# Nanobody substitutions against an antibiotic biosynthesis monooxygenase

A helical surface that mixes nonpolar and charged side chains poses a chemical problem: a binder must cover the greasy atoms without stranding charges away from water. The target here, an antibiotic biosynthesis monooxygenase from Pseudomonadota, presents such a surface to a nanobody. Every structure and every binding verdict below comes from computation, not experiment.

Target sequence: MKTPVLVFASFHPKQGKEEDVKDILMEMVVPSRAERGNLIYEFCEQVGTKNKEKIYHLIEKYEDKSALDQHKISNHYTNYRKNIEALLSRPIGVTDLKEIR

Starting nanobody: QVQLQESGGGLVMTGGSLRLSCAVSGRTRSVLIMAWFRQAPGKEREFVSGMAWYGDMTYSADSVKDRFTISRDKTKNTVYLQMNSLKPEDTAVYYCAADLKGYWELITDPSTYDYWGQGTQVTVSS

Computed backbone of the complex, before any changes:
Amino acid sequence: MKTPVLVFASFHPKQGKEEDVKDILMEMVVPSRAERGNLIYEFCEQVGTKNKEKIYHLIEKYEDKSALDQHKISNHYTNYRKNIEALLSRPIGVTDLKEIR
Amino acid sequence: QVQLQESGGGLVMTGGSLRLSCAVSGRTRSVLIMAWFRQAPGKEREFVSGMAWYGDMTYSADSVKDRFTISRDKTKNTVYLQMNSLKPEDTAVYYCAADLKGYWELITDPSTYDYWGQGTQVTVSS
Repeated sequence: MKTPVLVFASFHPKQGKEEDVKDILMEMVVPSRAERGNLIYEFCEQVGTKNKEKIYHLIEKYEDKSALDQHKISNHYTNYRKNIEALLSRPIGVTDLKEIR
Repeated sequence: QVQLQESGGGLVMTGGSLRLSCAVSGRTRSVLIMAWFRQAPGKEREFVSGMAWYGDMTYSADSVKDRFTISRDKTKNTVYLQMNSLKPEDTAVYYCAADLKGYWELITDPSTYDYWGQGTQVTVSS
């Protein structure tokens, strides 16, 4: 029996690195969605931020924890994590979620 | 809001080569998958080759995979189709298409593509 796992991730680019962060995250979309166990992978920009700050989010859903684990060992995941950290003003915000309904 | 313009078609002898180009303009950062399709007279439009705009994923139809190569140059916002060892059955109008949704499993389905070019004629003669 598969128990879906949801993940909400947030990215705060350093000033002047917004497009570099966006490009790295754009490279994740197609290969992540192509994973057998991925159900949702949406790349979003937050609206209504103070001082027009750019904040990005990923909304992710996997069919079970094993599918999420496979995502985290993929080449595209490893590459994105290695390249994105120096471009952020704070660590990636990650919130694991379960559906109530 | 995405415009596509093909070029590079023409007349070529069997065994020859052509390189098609597709210039992408407008909201180019919204494009996730690019593909080439072709349509011969009296036939349905068929998938030729496609690729993720971001990253290195590509896929080609079995009938062309050893002869055609898709590529892109993001600095020029251009997608290419290198066609080698051309045969008379490759004669068709070739179309460039753009998909903004990014679902790889749908890459061969023409109905999923949001924007299309006007097409460029490729004619392969004996």

Numbering runs sequentially along each chain rather than by an antibody scheme. Each step makes substitutions in the reference, the best nanobody so far.

## Step 1: L32Y, Y54W, Y103L

In the nanobody, L32 of CDR1 grazes target M26, V29 and V30, Y54 of CDR2 lies against target M26 and E27, and Y103 of CDR3 rests on target R33.

The variant is expected to be a weaker binder, and the starting design remains the reference. No reliable bound arrangement emerges. Two side chains grow while a third loses its ring, so either crowding or lost contact could be responsible.

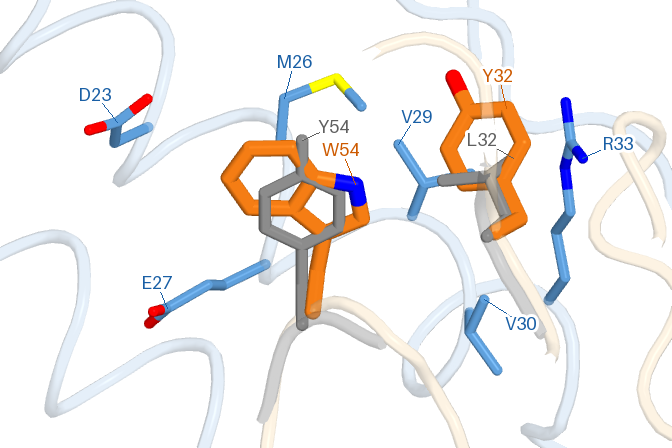
Y54W and L32Y near target M26, E27 and V30, with old side chains gray, new ones orange and target residues blue. In every panel, a dashed line is a polar contact in that particular model; some don't hold up in repeat predictions, and the text doesn't count them.

## Step 2: E105R

E105, in CDR3, has no lasting contact with the target.

This substitution is superior by the score and enters the reference. R105 hydrogen bonds to the backbone of target R33. Arginine can donate to a backbone carbonyl where glutamate cannot, which plausibly explains the gain, although removing the negative charge may also matter.

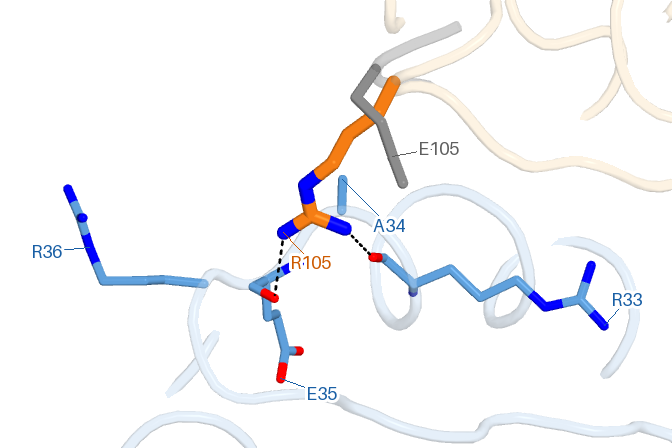
E105R beside target R33, A34, E35 and R36.

## Step 3: R29Y, Y54M, R105W

R29 of CDR1 forms salt bridges with target E19 and D23 but sits near the like-charged target K22. Y54 covers target M26 and E27, and R105 holds its backbone hydrogen bond.

By the score the variant is inferior, so the reference stands. Y29 now leans on target K22, M54 contacts target D23, M26 and E27, and W105 only brushes target R33. The new packing apparently fails to repay the lost interactions, though the cost cannot be assigned to one position.

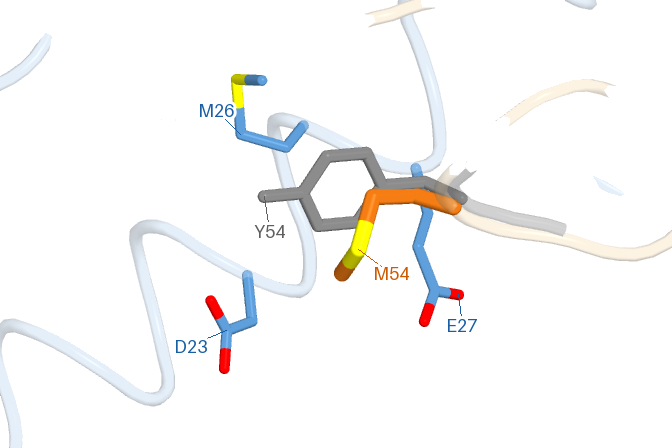
Y54M against target D23, M26 and E27.

## Step 4: I33R, Y103S, R105S

Nanobody I33, in CDR1, sits against target V30. Y103 rests on target R33 and, in this reference, hydrogen bonds to target E42 on a strand, while R105 bonds to the backbone of target R33.

A much weaker binder is expected, and the substitutions are dropped. The model cannot place the variant with confidence. Arginine brings a charge up to a nonpolar valine, and both serines are probably too short to keep their predecessors' contacts.

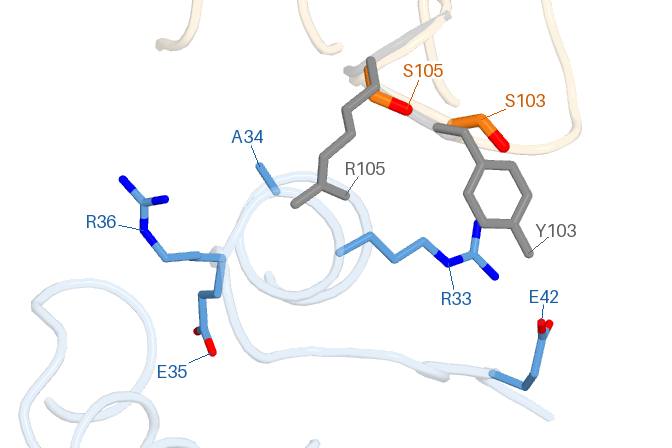
Y103S and R105S overlaid on the reference pose, with target R33, A34 and E42.

## Step 5: R29S, I107L, S111G

R29 pairs with target E19 and D23, close to target K22. Neither I107 nor S111, both in CDR3, contacts the target consistently.

The combination is expected to be a stronger binder, and all three substitutions are carried forward. S29 just grazes target M26, while L107 and G111 make no persistent contact. The salt bridges are therefore dispensable in this setting. Relief of repulsion from target K22 or a change in CDR3 shape could contribute, but the contacts do not settle it.

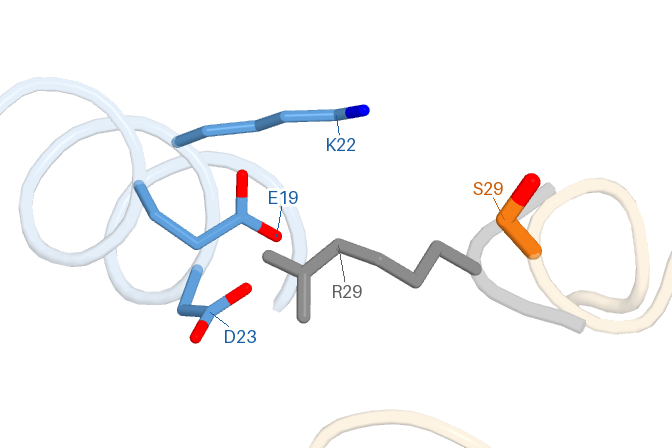
R29S with target E19, K22 and D23.

## Step 6: A52V, Y54R, K101D

A52 of CDR2 meets target V30, and Y54 lies over target M26 and E27. K101 of CDR3 uses its backbone to hydrogen bond to target R33.

This variant is far inferior by the score and is set aside. It finds no dependable docking position. Branched valine may not fit where alanine's methyl group does, but two simultaneous charge changes obscure the cause.

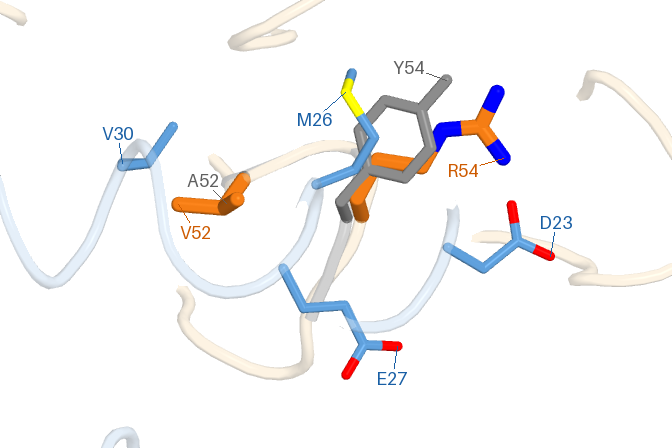
Y54R and A52V overlaid on the reference pose, with target M26, E27 and V30.

## Step 7: L32K, A52V, Y103K

L32 lightly touches target M26, V30 and R33. A52 abuts target V30, and Y103 lies along target R33.

The reference holds, as the variant is expected to be a much weaker binder. Its placement on the target is uncertain. Both lysines bring positive charge toward target R33, which suggests repulsion, and the valine may crowd target V30.

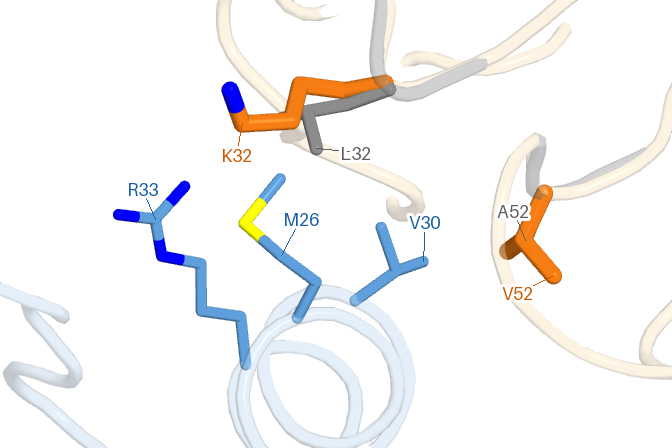
L32K and A52V overlaid on the reference pose, with target M26, V30 and R33.

## Step 8: Y54L, Y103A, W104V

Three aromatic residues change: Y54 on target M26 and E27, Y103 on target R33, and W104 of CDR3 on target V30 and A34.

The result is far inferior by the score and is not kept. No convincing complex is predicted. All the replacements are nonpolar, so hydrophobicity alone seems insufficient; the broad faces of one or more rings are probably needed to cover the helix.

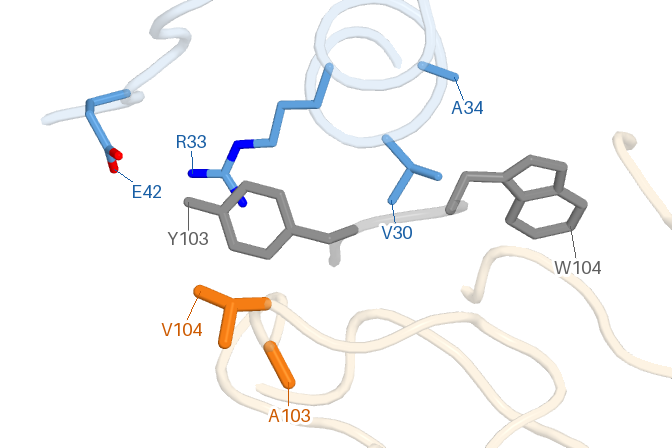
W104V and Y103A overlaid on the reference pose, with target V30, R33 and A34.

## Step 9: Y54M, M57K, Y103Q

M57 of CDR2 lies across target V30 and P31. Y54 contacts target M26 and E27, and Y103 contacts target R33.

The variant is expected to be a far weaker binder, leaving the reference unchanged. It has no well-defined bound position. Since M54 allows docking in step 3, suspicion falls more on the lysine, which carries charge to a nonpolar patch, and on the loss of the Y103 ring.

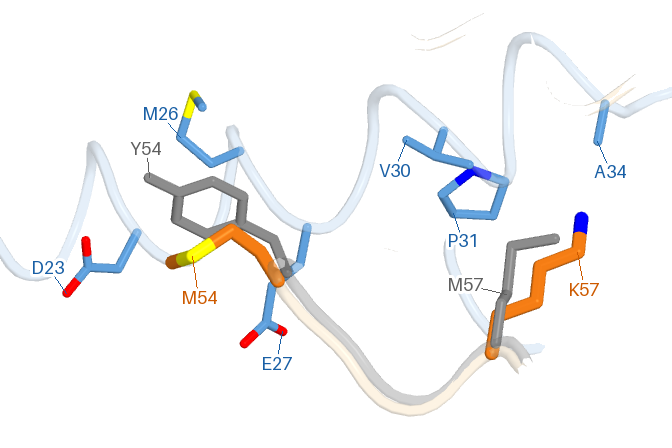
Y54M and M57K overlaid on the reference pose, with target M26, E27, V30 and P31.

## Step 10: L32K, I33Q, M57S

All three original side chains approach target V30. L32 skims it along with target M26 and R33, I33 presses against it, and M57 spans it and target P31.

By the score this is greatly inferior, and it is discarded. The model settles on no trustworthy complex. Polar replacements likely strip the hydrophobic cover from target V30, though their separate effects are unknown.

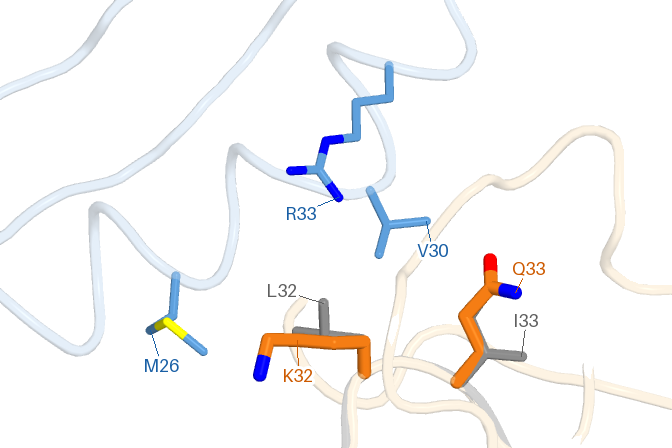
L32K and I33Q overlaid on the reference pose, with target M26, V30 and R33.

## Step 11: L32M, G55I, G102R

L32 has glancing contacts with target M26, V30 and R33. G55 of CDR2 just reaches target E27, and G102 of CDR3 skims target V30 and R33.

A far weaker binder is expected, so nothing is retained. The docking is unreliable. Leucine to methionine is conservative, making the glycine replacements the likelier cause: each adds bulk and restricts the backbone.

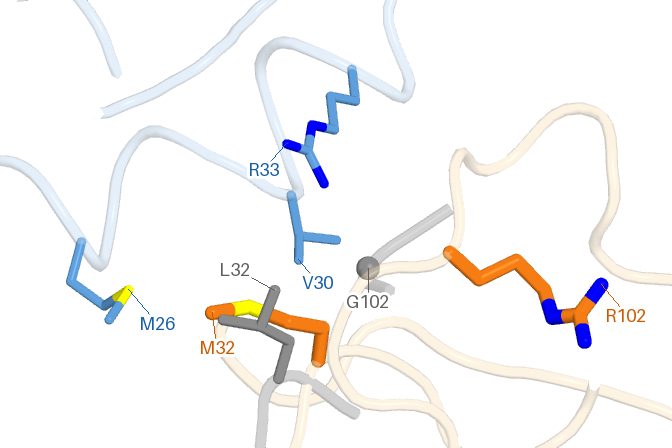
L32M and G102R near target M26, V30 and R33.

## Step 12: G102W

G102, with its faint contacts to target V30 and R33, is the only residue changed.

The variant is far inferior by the score, and glycine stays. This substitution alone removes any credible bound arrangement. The light contact probably marks a close approach with no room for a side chain, or the loop may need a backbone shape that favors glycine.

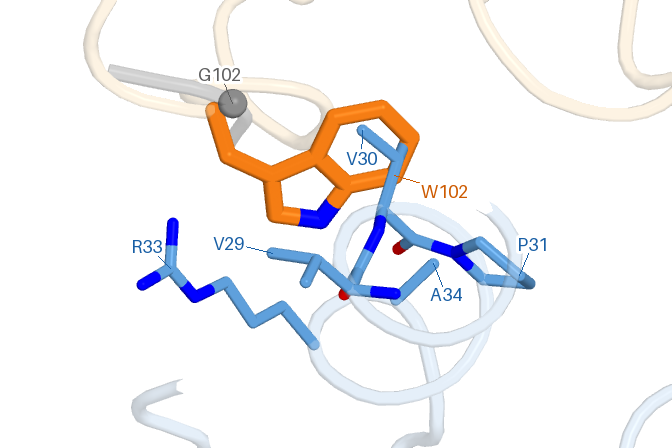
G102W overlaid on the reference pose, with target V30, R33 and A34.

## Step 13: S29R, Y54A, G55R

S29 grazes target M26, Y54 covers target M26 and E27, and G55 lies at the edge of target E27.

This variant is expected to be a weaker binder and does not replace the reference. R29 regains its salt bridges to target E19 and D23, A54 keeps only target E27, and R55 lies against target E27, P31 and H76. Elsewhere, L32 settles onto target M26, Y103 hydrogen bonds to target E42, and R105 recovers a bond to the backbone of target R33 that the reference lacks.

Extra contacts evidently do not guarantee a better prediction. Losing the tyrosine's cover of target M26 may outweigh them, as may undoing R29S.

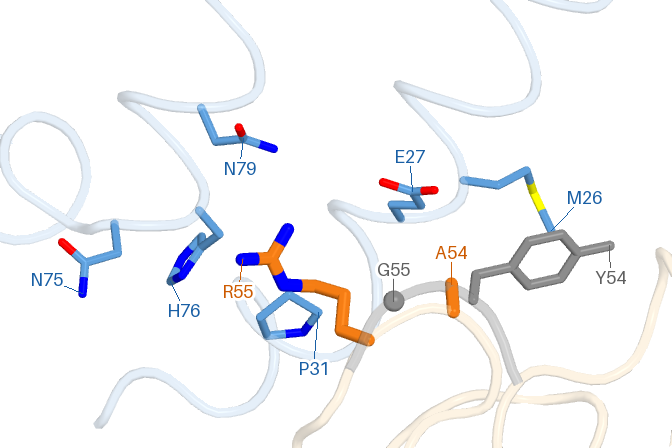
G55R and Y54A with target M26, E27, P31 and H76.

## Step 14: M34I, D56T, K101R

Nanobody M34 in CDR1 and D56 in CDR2 have no regular target partners. K101 makes its backbone hydrogen bond to target R33.

The variant is superior by the score and becomes the reference. R101 keeps the same bond, and neither I34 nor T56 gains a steady contact. The contacts leave the improvement unexplained; an indirect effect on loop shape or overall charge is possible.

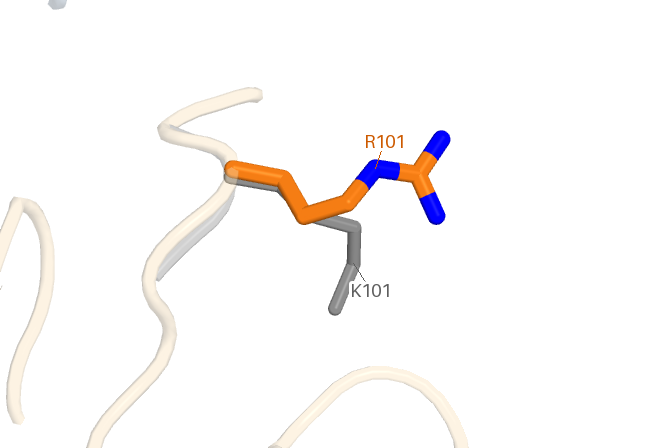
K101R, with no target residue close enough to be drawn.

## Step 15: S29Y, W104Y, R105W

S29 lightly meets target M26, W104 covers target V30 and A34, and R105 now only skims target R33.

The variant is expected to be a much weaker binder and goes no further. It cannot be docked with confidence. Y29 and W105 both permit docking in step 3, albeit in an earlier background, so W104Y is the leading suspect. Tyrosine's smaller, hydroxyl-bearing ring may cover this nonpolar patch poorly.

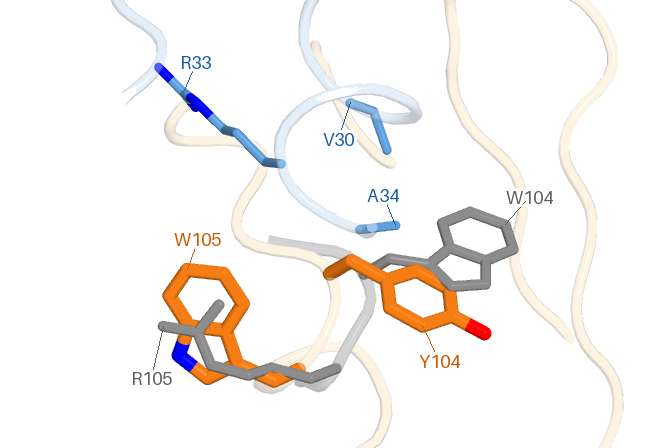
W104Y and R105W near target V30, R33 and A34.

## Step 16: G55D, R101Q, G102S

G55 borders target E27, the backbone of R101 bonds to target R33, and G102 passes close to target V30 and R33.

This set is far inferior by the score, so the reference is kept. No secure placement is found. Aspartate could repel target E27, and even serine may be too much at position 102, consistent with steps 11 and 12.

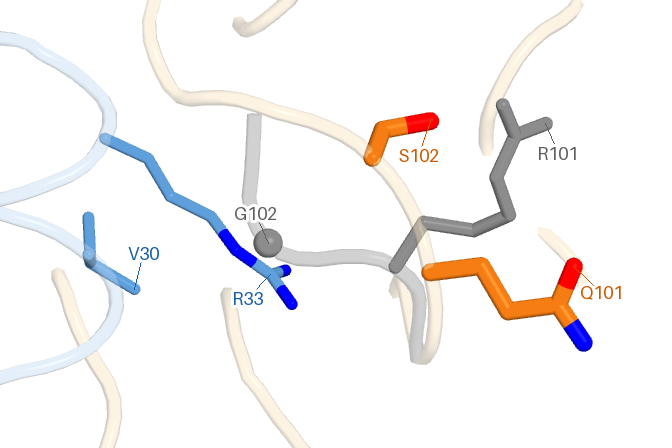
G102S and R101Q overlaid on the reference pose, with target V30 and R33.

## Step 17: V31I, R101G, G111S

Nanobody V31 in CDR1 and G111 in CDR3 make no sustained target contact. R101 supplies the backbone hydrogen bond to target R33.

The variant is about level by the score, and the reference stays. G101 preserves the bond, while I31 and S111 remain without steady partners. A main-chain interaction can survive loss of the side chain, which suggests that arginine itself matters little here.

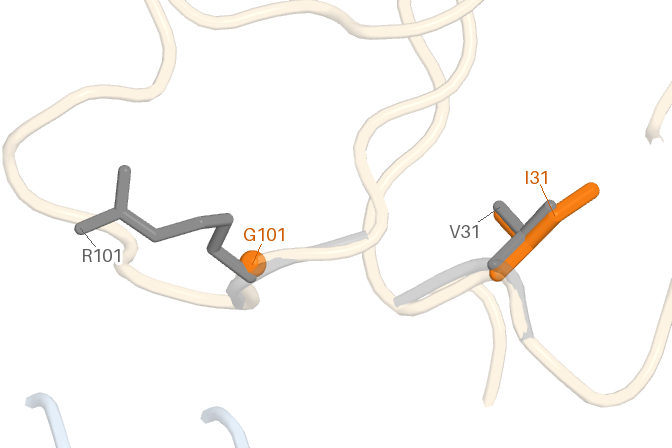
R101G and V31I, with no target residue close enough to be drawn.

## The final design

The best design is the reference from step 14, carrying R29S, M34I, D56T, K101R, E105R, I107L and S111G.

Final nanobody: QVQLQESGGGLVMTGGSLRLSCAVSGRTSSVLIIAWFRQAPGKEREFVSGMAWYGTMTYSADSVKDRFTISRDKTKNTVYLQMNSLKPEDTAVYYCAADLRGYWRLLTDPGTYDYWGQGTQVTVSS

It is expected to be a much stronger binder than the starting design, although its predicted interface is only moderately confident. The central packing residues are all original, and framework K74 forms a salt bridge with target E27.

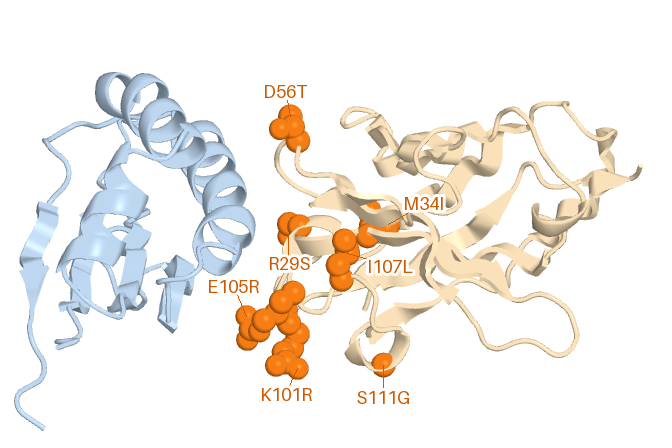
The final complex, with the target pale blue, the nanobody pale orange and side chains that differ from the start as orange spheres.

## What this target wants from a binder

The predictions favor a close, nonpolar fit around target V30. Nanobody I33 and a small A52 meet it directly, M57 extends the cover to target P31, and the large ring of W104 reaches target A34. Aromatic side chains suit the flanks, with Y54 over target M26 and E27 and Y103 along target R33. These preferences are inferred from grouped substitutions, though every variant lacking Y103 or W104 loses reliable docking.

The models also favor glycine at nanobody position 102, where tryptophan alone is enough to disrupt the complex. Position 101 contributes through its backbone and accepts lysine, arginine or glycine. At the rim, arginine is preferred to glutamate at 105, although its hydrogen bond does not persist in the final design, and serine can stand in for a salt-bridging arginine at 29.

The predictions argue against placing polar or charged groups on target V30 and P31, shrinking the aromatic residues, or adding bulk at nanobody positions 52 and 102. Peripheral salt bridges appear to be a poor trade for any of that central fit.